The binder covered a broad surface of a cytidyltransferase-like domain-containing protein from the Patescibacteria group. On one side lay a helix rich in nonpolar side chains, in the middle a loop bearing positive charges, and beyond it a patch of polar and aromatic residues.

Here is the target: MIGSNIHRDPRHKIIPDYTALAEAARGLRAIGHKVAMTIGSWDLLHIGHVRYLNIAKARGDMLIVGVDTDRAIKLYKGPLRPVVPYEERCEMLSYQTCVDLITPVDDVNDAGKWQYGLIQAVRPDVFVAVQDSYPESQLEEIRRHCGEVVVLPRQAQNTSTTNLVQGAVKKHLDQMYSLLEKRA

And here is the starting design, a 90-residue helical minibinder: SERKEALQAFNKDMKRAIELLKKKKFTSDEIEEIISLIAQIEDDGDIISGDNPGWGNHAADYGISDAEVKEFFKLKKELDALIDEVFALA

A model of the two together, with the target as the first chain:
């Protein structure tokens, strides 16, 4: 590589257009590269997330990471989530060397029905899932749209992930308490 | 299942939180109850979803009925709107 110190803006990894992303994946497969994919919230990115993403990258030559939008997260998490807005979650992921492409996931409707749009558009060679997150019927549905599904164990059981989330939620609860007192 | 029990508790807690948040003024006891309910709702949401945005498509795998899923999303939409109103006073 000429100029080993070439700095690139990592946010070029963010490709919101599924048609463009599908074309990129097709081109990679045409030259013999495997495309791996995983999807998540990536809220409050921590060492467990990064370890998982490194392992997911190793299942292919290129890793595409789907990032739930703020709207999508609000459909499944409590009212104080996400802690980190979508744009910052994507930027944090873009700095990770194991993450090659990043794309939004917002294809869940208001009744909580996921439409599988990203997986159908890209058809990855490997879809990587975290153990216990996906029921077998959902893994079967995902398998219809990719080469294989790989299920990984959780990667950082002893990391203070719970403390980070609880701390951020506690700040919001304290603020909510103060605001409600104004209506006393 | 654990997820079914969490969903039933979540829906119950959301109904109560919505009832309280619709009041225009709150006693100290009501404020403490609202905060406790929201904290519990945050915990139960993590159990229900399992970091999986598609859990609703496959809720039957956990013994959760379509009616319970519909109720969850109806209540969640209403609760989120009320909480947004609270933070709009900031």
């Amino acid at each position: 590589m000429i100029g080993s110190n070439i700095h690139r803006d990592p946010r070029h990894k963010i490709i919101p257009d599924y048609t463009a992303l599908a074309e990129a994946a097709r081109g990679l497969r045409a030259i013999g590269h495997k495309v791996a994919m995983t999807i998540g919230s990536w809220d409050l990115l921590h060492i467990g997330h990064v370890r998982y993403l490194n392992i997911a990258k190793a299942r292919g030559d290129m890793l595409i990471v789907g990032v739930d939008t703020d709207r999508a997260i609000k459909l499944y998490k409590g009212p104080l989530r996400p802690v980190v807005p979508y744009e910052e979650r994507c930027e944090m992921l873009s700095y990770q060397t194991c993450v090659d492409l990043i794309t939004p996931v917002d294809d869940v409707n208001d009744a909580g029905k996921w439409q599988y749009g990203l997986i159908q558009a890209v058809r990855p060679d490997v879809f990587v899932a975290v153990q216990d997150s996906y029921p077998e019927s959902q893994l079967e549905e995902i398998r219809r749209h990719c080469g294989e599904v790989v299920v990984l164990p959780r990667q950082a059981q002893n990391t203070s992930t719970t403390n980070l989330v609880q701390g951020a939620v506690k700040k919001h609860l304290d603020q909510m308490y103060s605001l409600l007192e104004k209506r006393a | 299942s654990e997820r079914k029990e969490a969903l039933q508790a979540f829906n119950k807690d959301m109904k109560r939180a919505i009832e309280l948040l619709k009041k225009k003024k709150f006693t100290s006891d009501e404020i403490e109850e609202i905060i406790s309910l929201i904290a519990q709702i945050e915990d139960d949401g993590d159990i229900i979803s399992g970091d999986n945005p598609g859990w609703g498509n496959h809720a039957a795998d956990y013994g959760i009925s379509d009616a319970e899923v519909k109720e969850f999303f109806k209540l969640k939409k209403e609760l989120d709107a009320l909480i947004d109103e609270v933070f709009a006073l900031a």

Every structure was predicted, and every outcome came from comparing computed interfaces rather than from measurement. Each step made one or two swaps in the incumbent, the best binder so far.

We began with W55F, which ranked about the same as the start. In the binder's third helix, Trp55 had only grazed the target's Tyr76, and phenylalanine grazed the target's Gly112 instead. Apparently either ring could serve here, and the start remained the incumbent.

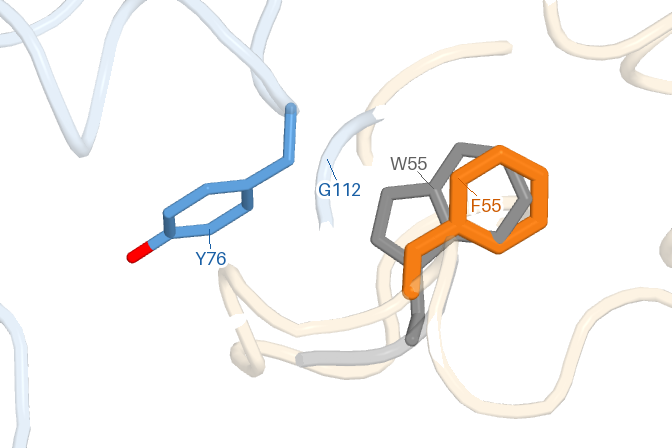
W55F is shown with the old side chain in gray, the new one in orange, and the target's Tyr76 and Gly112 in blue. Dashes in these pictures mark polar contacts in a single prediction; the discussion ignores those that don't recur across predictions.

Next came D46E+W55K, far inferior by the score. Asp46, in the binder's second helix, had formed salt bridges with the target's Lys77 and Arg81, but the variant could not be placed with confidence. A longer acid might have misaligned those bridges, or lysine might have been a poor substitute for a ring; the step did not separate the two.

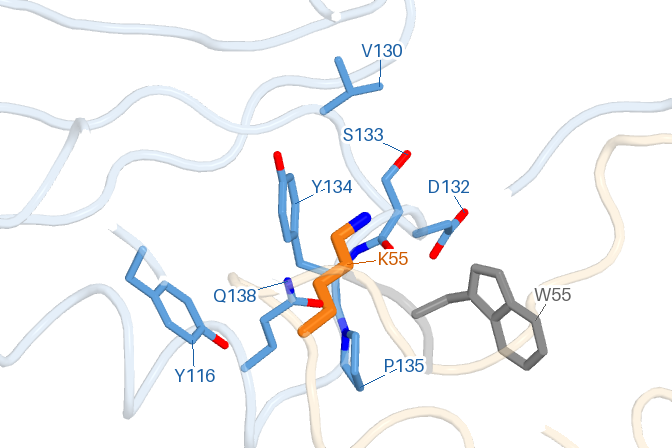
W55K, laid onto the earlier design's pose, appears near the target's Tyr116, Asp132 and Tyr134.

E32K left the ranking essentially unchanged. Whether acidic or basic, this second-helix residue only brushed the target's Tyr177, so its charge seemed to matter little.

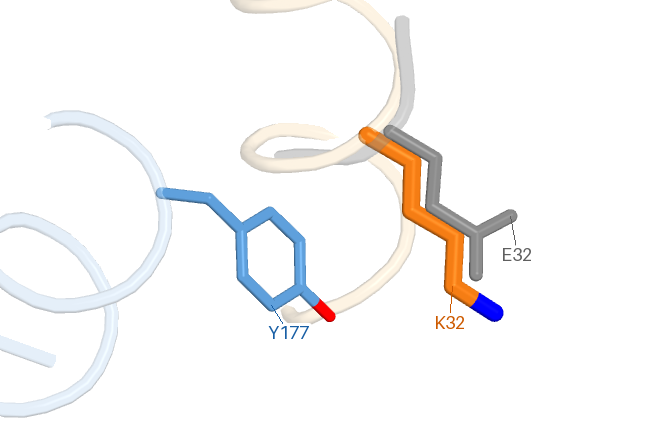
E32K is shown beside the target's Tyr177.

With G50S, the design came out level with the incumbent. This binder loop residue hydrogen-bonded to the target's Ser133 through its backbone, which serine could offer just as glycine had.

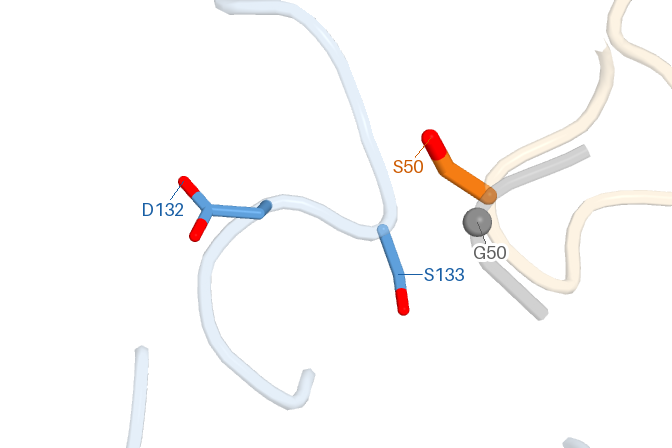
G50S is shown with the target's Asp132 and Ser133.

The pair W55F+D61Y ranked far worse. The binder's Asp61, in the third helix, had rested against the target's Pro135 and hydrogen-bonded to its Ser137; afterwards, no reliable binding arrangement emerged. Since W55F alone had been harmless, suspicion fell on replacing a small acid with a bulky tyrosine.

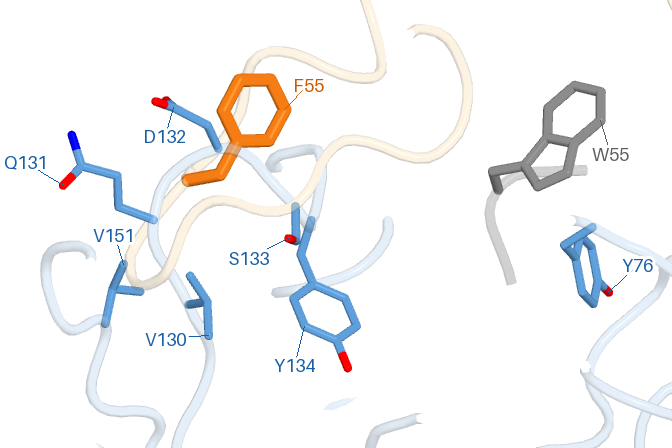
W55F, laid onto the earlier design's pose, appears near the target's Tyr76, Asp132 and Tyr134.

L21Q+N57L was neither superior nor inferior by the score. Position 21, in the binder's first helix, stayed at the fringe of the interface near the target's Met176. In the third helix, Asn57 had lain against the target's Lys113 and Trp114 and hydrogen-bonded to the Trp114 backbone. Leucine gave up Trp114 but reached the target's Tyr116, perhaps a fair exchange.

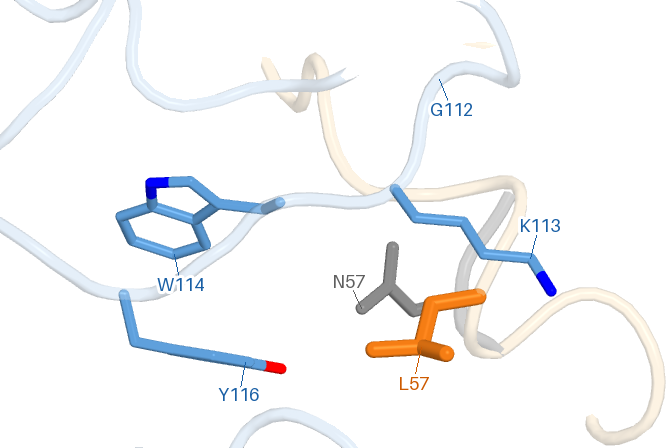
N57L is shown among the target's Lys113, Trp114 and Tyr116.

Then came S28K+I83V, which ranked better. In the binder's second helix, Ser28 had lacked a steady partner, whereas lysine lightly touched the target's Tyr177. In the fourth helix, the smaller valine kept isoleucine's contacts with the target's Pro79 and Met176, and the binder's Val86 now met Met176 too. That helix may have settled more snugly, though neither swap was tested alone. Both entered the incumbent.

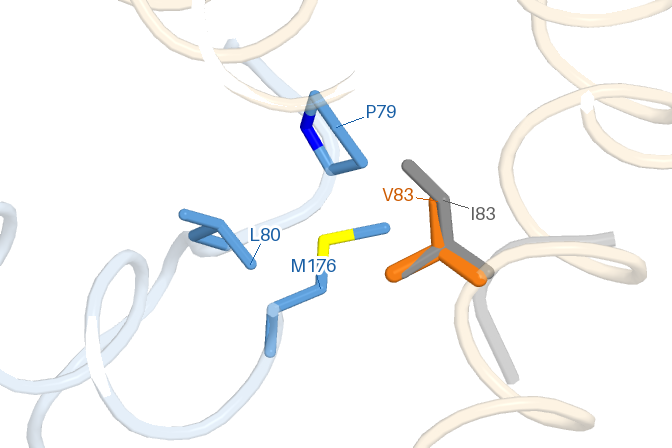
I83V is shown with the target's Pro79, Leu80 and Met176.

D51S+D61Y proved far inferior by the score. The binder's loop residue Asp51 had formed a salt bridge with the target's Lys77, while serine made only glancing contacts. Tyrosine at binder position 61 lost the hydrogen bond to the target's Ser137 and found no steady replacement. Both variants carrying D61Y had now fared badly, although the missing bridge could also have contributed here.

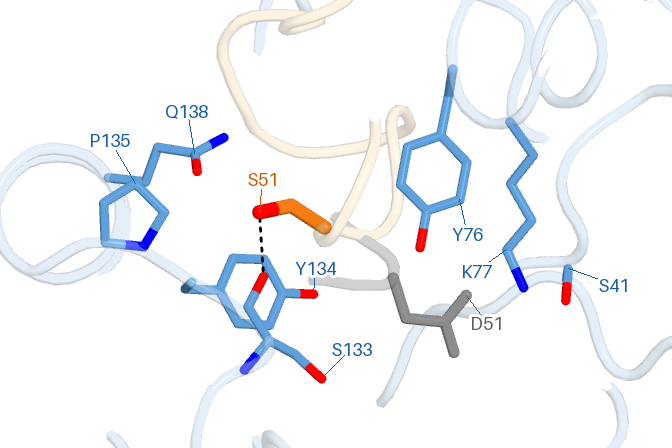
D51S is shown near the target's Tyr76, Lys77, Ser133 and Tyr134.

E32K+G56A was superior by the score. The binder's Lys32 again only brushed the target's Tyr177. In the third helix, alanine added a methyl group against the target's Gly112, and its backbone hydrogen bond went to the target's Lys113 instead of Gly112. The binder's Pro53 also gained contact with the target's Ile39. Because E32K had been neutral earlier, alanine was the likelier cause, and both swaps were carried forward.

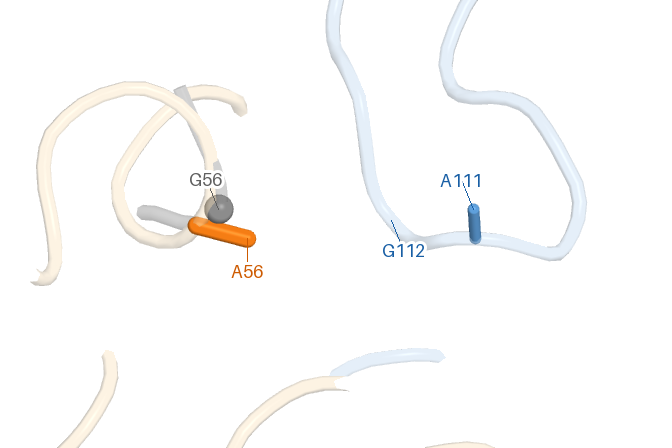
G56A is shown beside the target's Ala111 and Gly112.

L21E ranked worse than that incumbent. The binder's leucine had skimmed the target's Met176, Leu180 and Arg183; glutamate skimmed only Met176, and distant contacts with the target's Ile39 and Tyr76 were lost. Glutamine had been tolerated here alongside N57L, so the trouble was plausibly a negative charge beside a largely nonpolar surface.

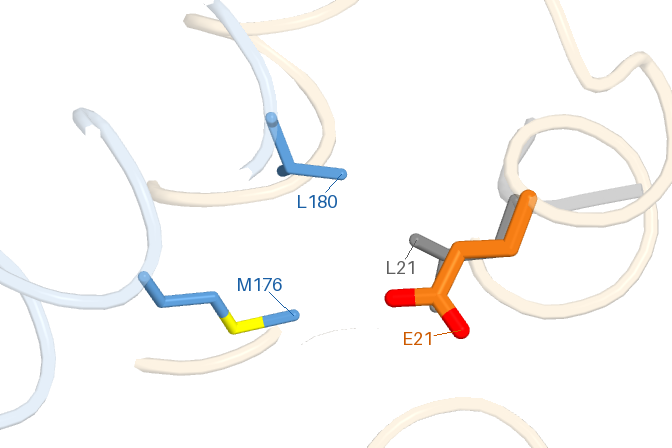
L21E is shown with the target's Met176 and Leu180.

The swap N52F gave a design inferior by the score. In the binder's loop, Asn52 had hydrogen-bonded to the target's Gln138 and the backbone of its Ser133. Phenylalanine instead pressed against the target's Ile39, Trp114, Tyr134 and Gln138, and the neighboring binder residues changed partners. The added packing apparently did not repay the disturbed hydrogen bonds.

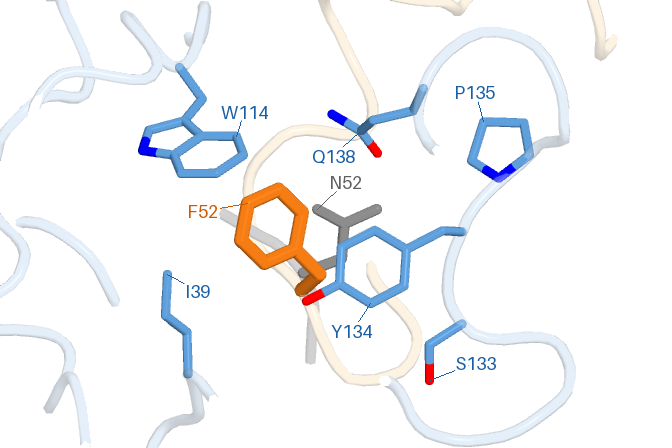
N52F is shown among the target's Ile39, Trp114, Tyr134 and Gln138.

With D43I, the design ranked better. Asp43, in the binder's second helix, had made no lasting contact, whereas isoleucine lay against the target's Val165 and Gln166. The binder's Glu42 also gained packing against the target's Arg81. A branched nonpolar side chain seemed to suit this stretch of target helix, and it joined the incumbent.

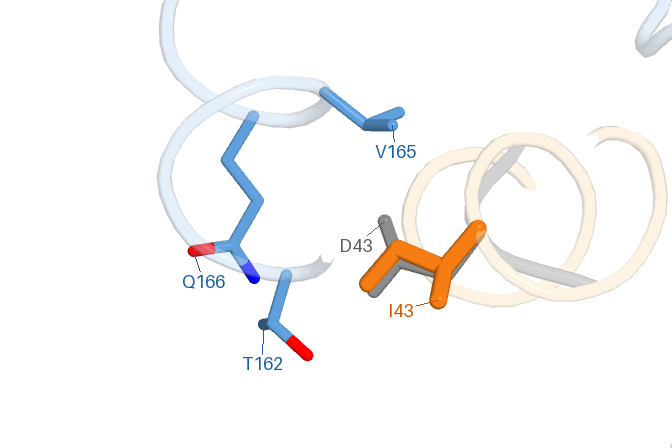
D43I is shown with the target's Thr162, Val165 and Gln166.

K76F+L89H, both in the binder's fourth helix, ranked far worse. Lys76 had donated hydrogen bonds to the backbone of the target's Lys74 and Lys77, while phenylalanine could only pack nearby. At binder position 89, packing against the target's Arg183 became a hydrogen bond. The second helix also lost some nonpolar contacts. Losing lysine's bonds was a plausible cause, but the histidine could not be cleared.

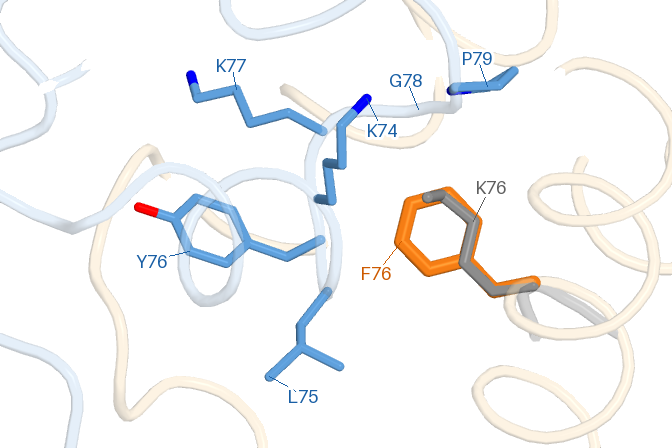
K76F is shown near the target's Lys74, Leu75, Lys77 and Gly78.

G45Y turned out far inferior by the score. Glycine, in the binder's second helix, had scarcely touched the target's Tyr76. Tyrosine spread along the target from Leu75 to Gly78 and hydrogen-bonded to the Leu75 backbone, yet the binder's Ile38 and Glu42 lost their packing against the target's Pro79 and Arg81, respectively. The large ring probably displaced a close-fitting helix.

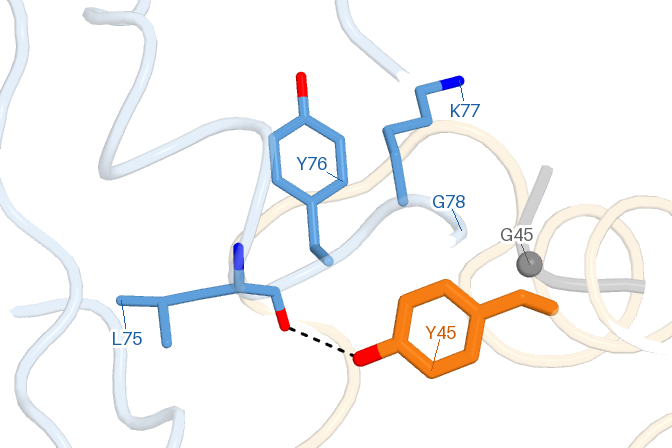
G45Y is shown along the target's Leu75, Tyr76, Lys77 and Gly78.

K28M+N57D ranked worse. Methionine lost lysine's faint touch on the target's Glu181, and aspartate kept the target's Lys113 but let go of Trp114. Leucine at binder position 57 had also released Trp114 without an overall penalty, so that loss alone was no explanation. The binder's Phe26 and Ile31 slipped off the target's Leu180, which may have mattered, but neither swap could be singled out.

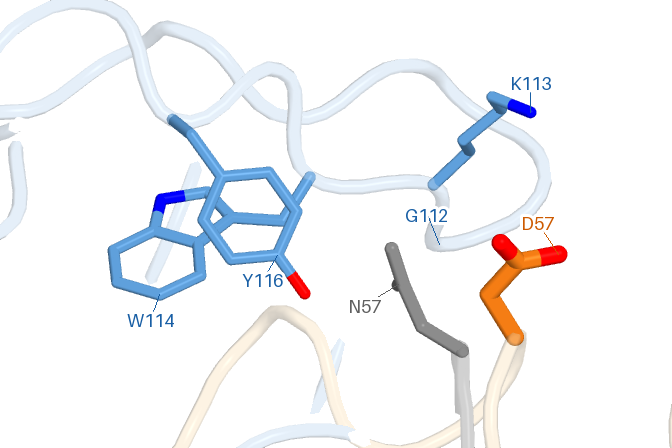
N57D is shown among the target's Lys113, Trp114 and Tyr116.

The best design overall thus carried S28K+E32K+D43I+G56A+I83V. It ranked far better than the start, and its interface was predicted with confidence.

Here is its sequence: SERKEALQAFNKDMKRAIELLKKKKFTKDEIKEIISLIAQIEIDGDIISGDNPGWANHAADYGISDAEVKEFFKLKKELDALVDEVFALA

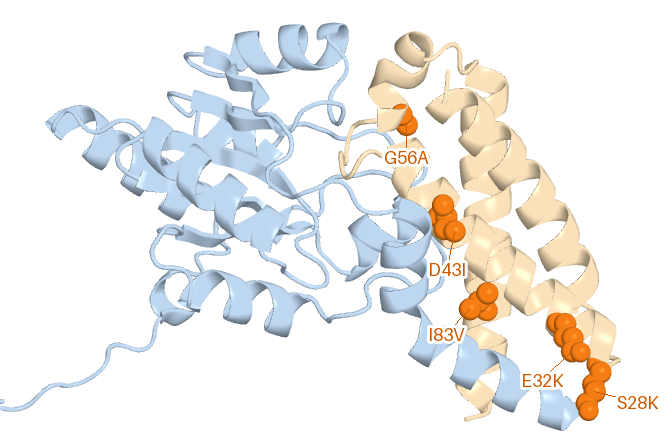
The whole final complex is shown with the target in pale blue, the binder in pale orange, and side chains that differ from the start as orange spheres.

So what did this target want? The predictions favored a nonpolar binder face, built from Phe26, Ile31, Ile35, Ile38, Val83, Val86 and Phe87, against the target's Pro79, Leu80 and the helix around Met176, with Ile43 extending it toward the target's Val165. They favored aspartates at binder positions 46 and 51 facing the target's basic loop, and lysine at 76 reaching its backbone. Over the polar patch, they favored hydrogen bonding from the binder's Asn52, His58 and Asp61, with a small alanine at 56 and an aromatic ring at 55. Some of this rested only on modelled contacts or paired swaps.

The predictions disfavored an acid at binder position 21, a large ring in place of Gly45, and aromatic replacements for the hydrogen-bonding side chains at 52, probably 61 and possibly 76.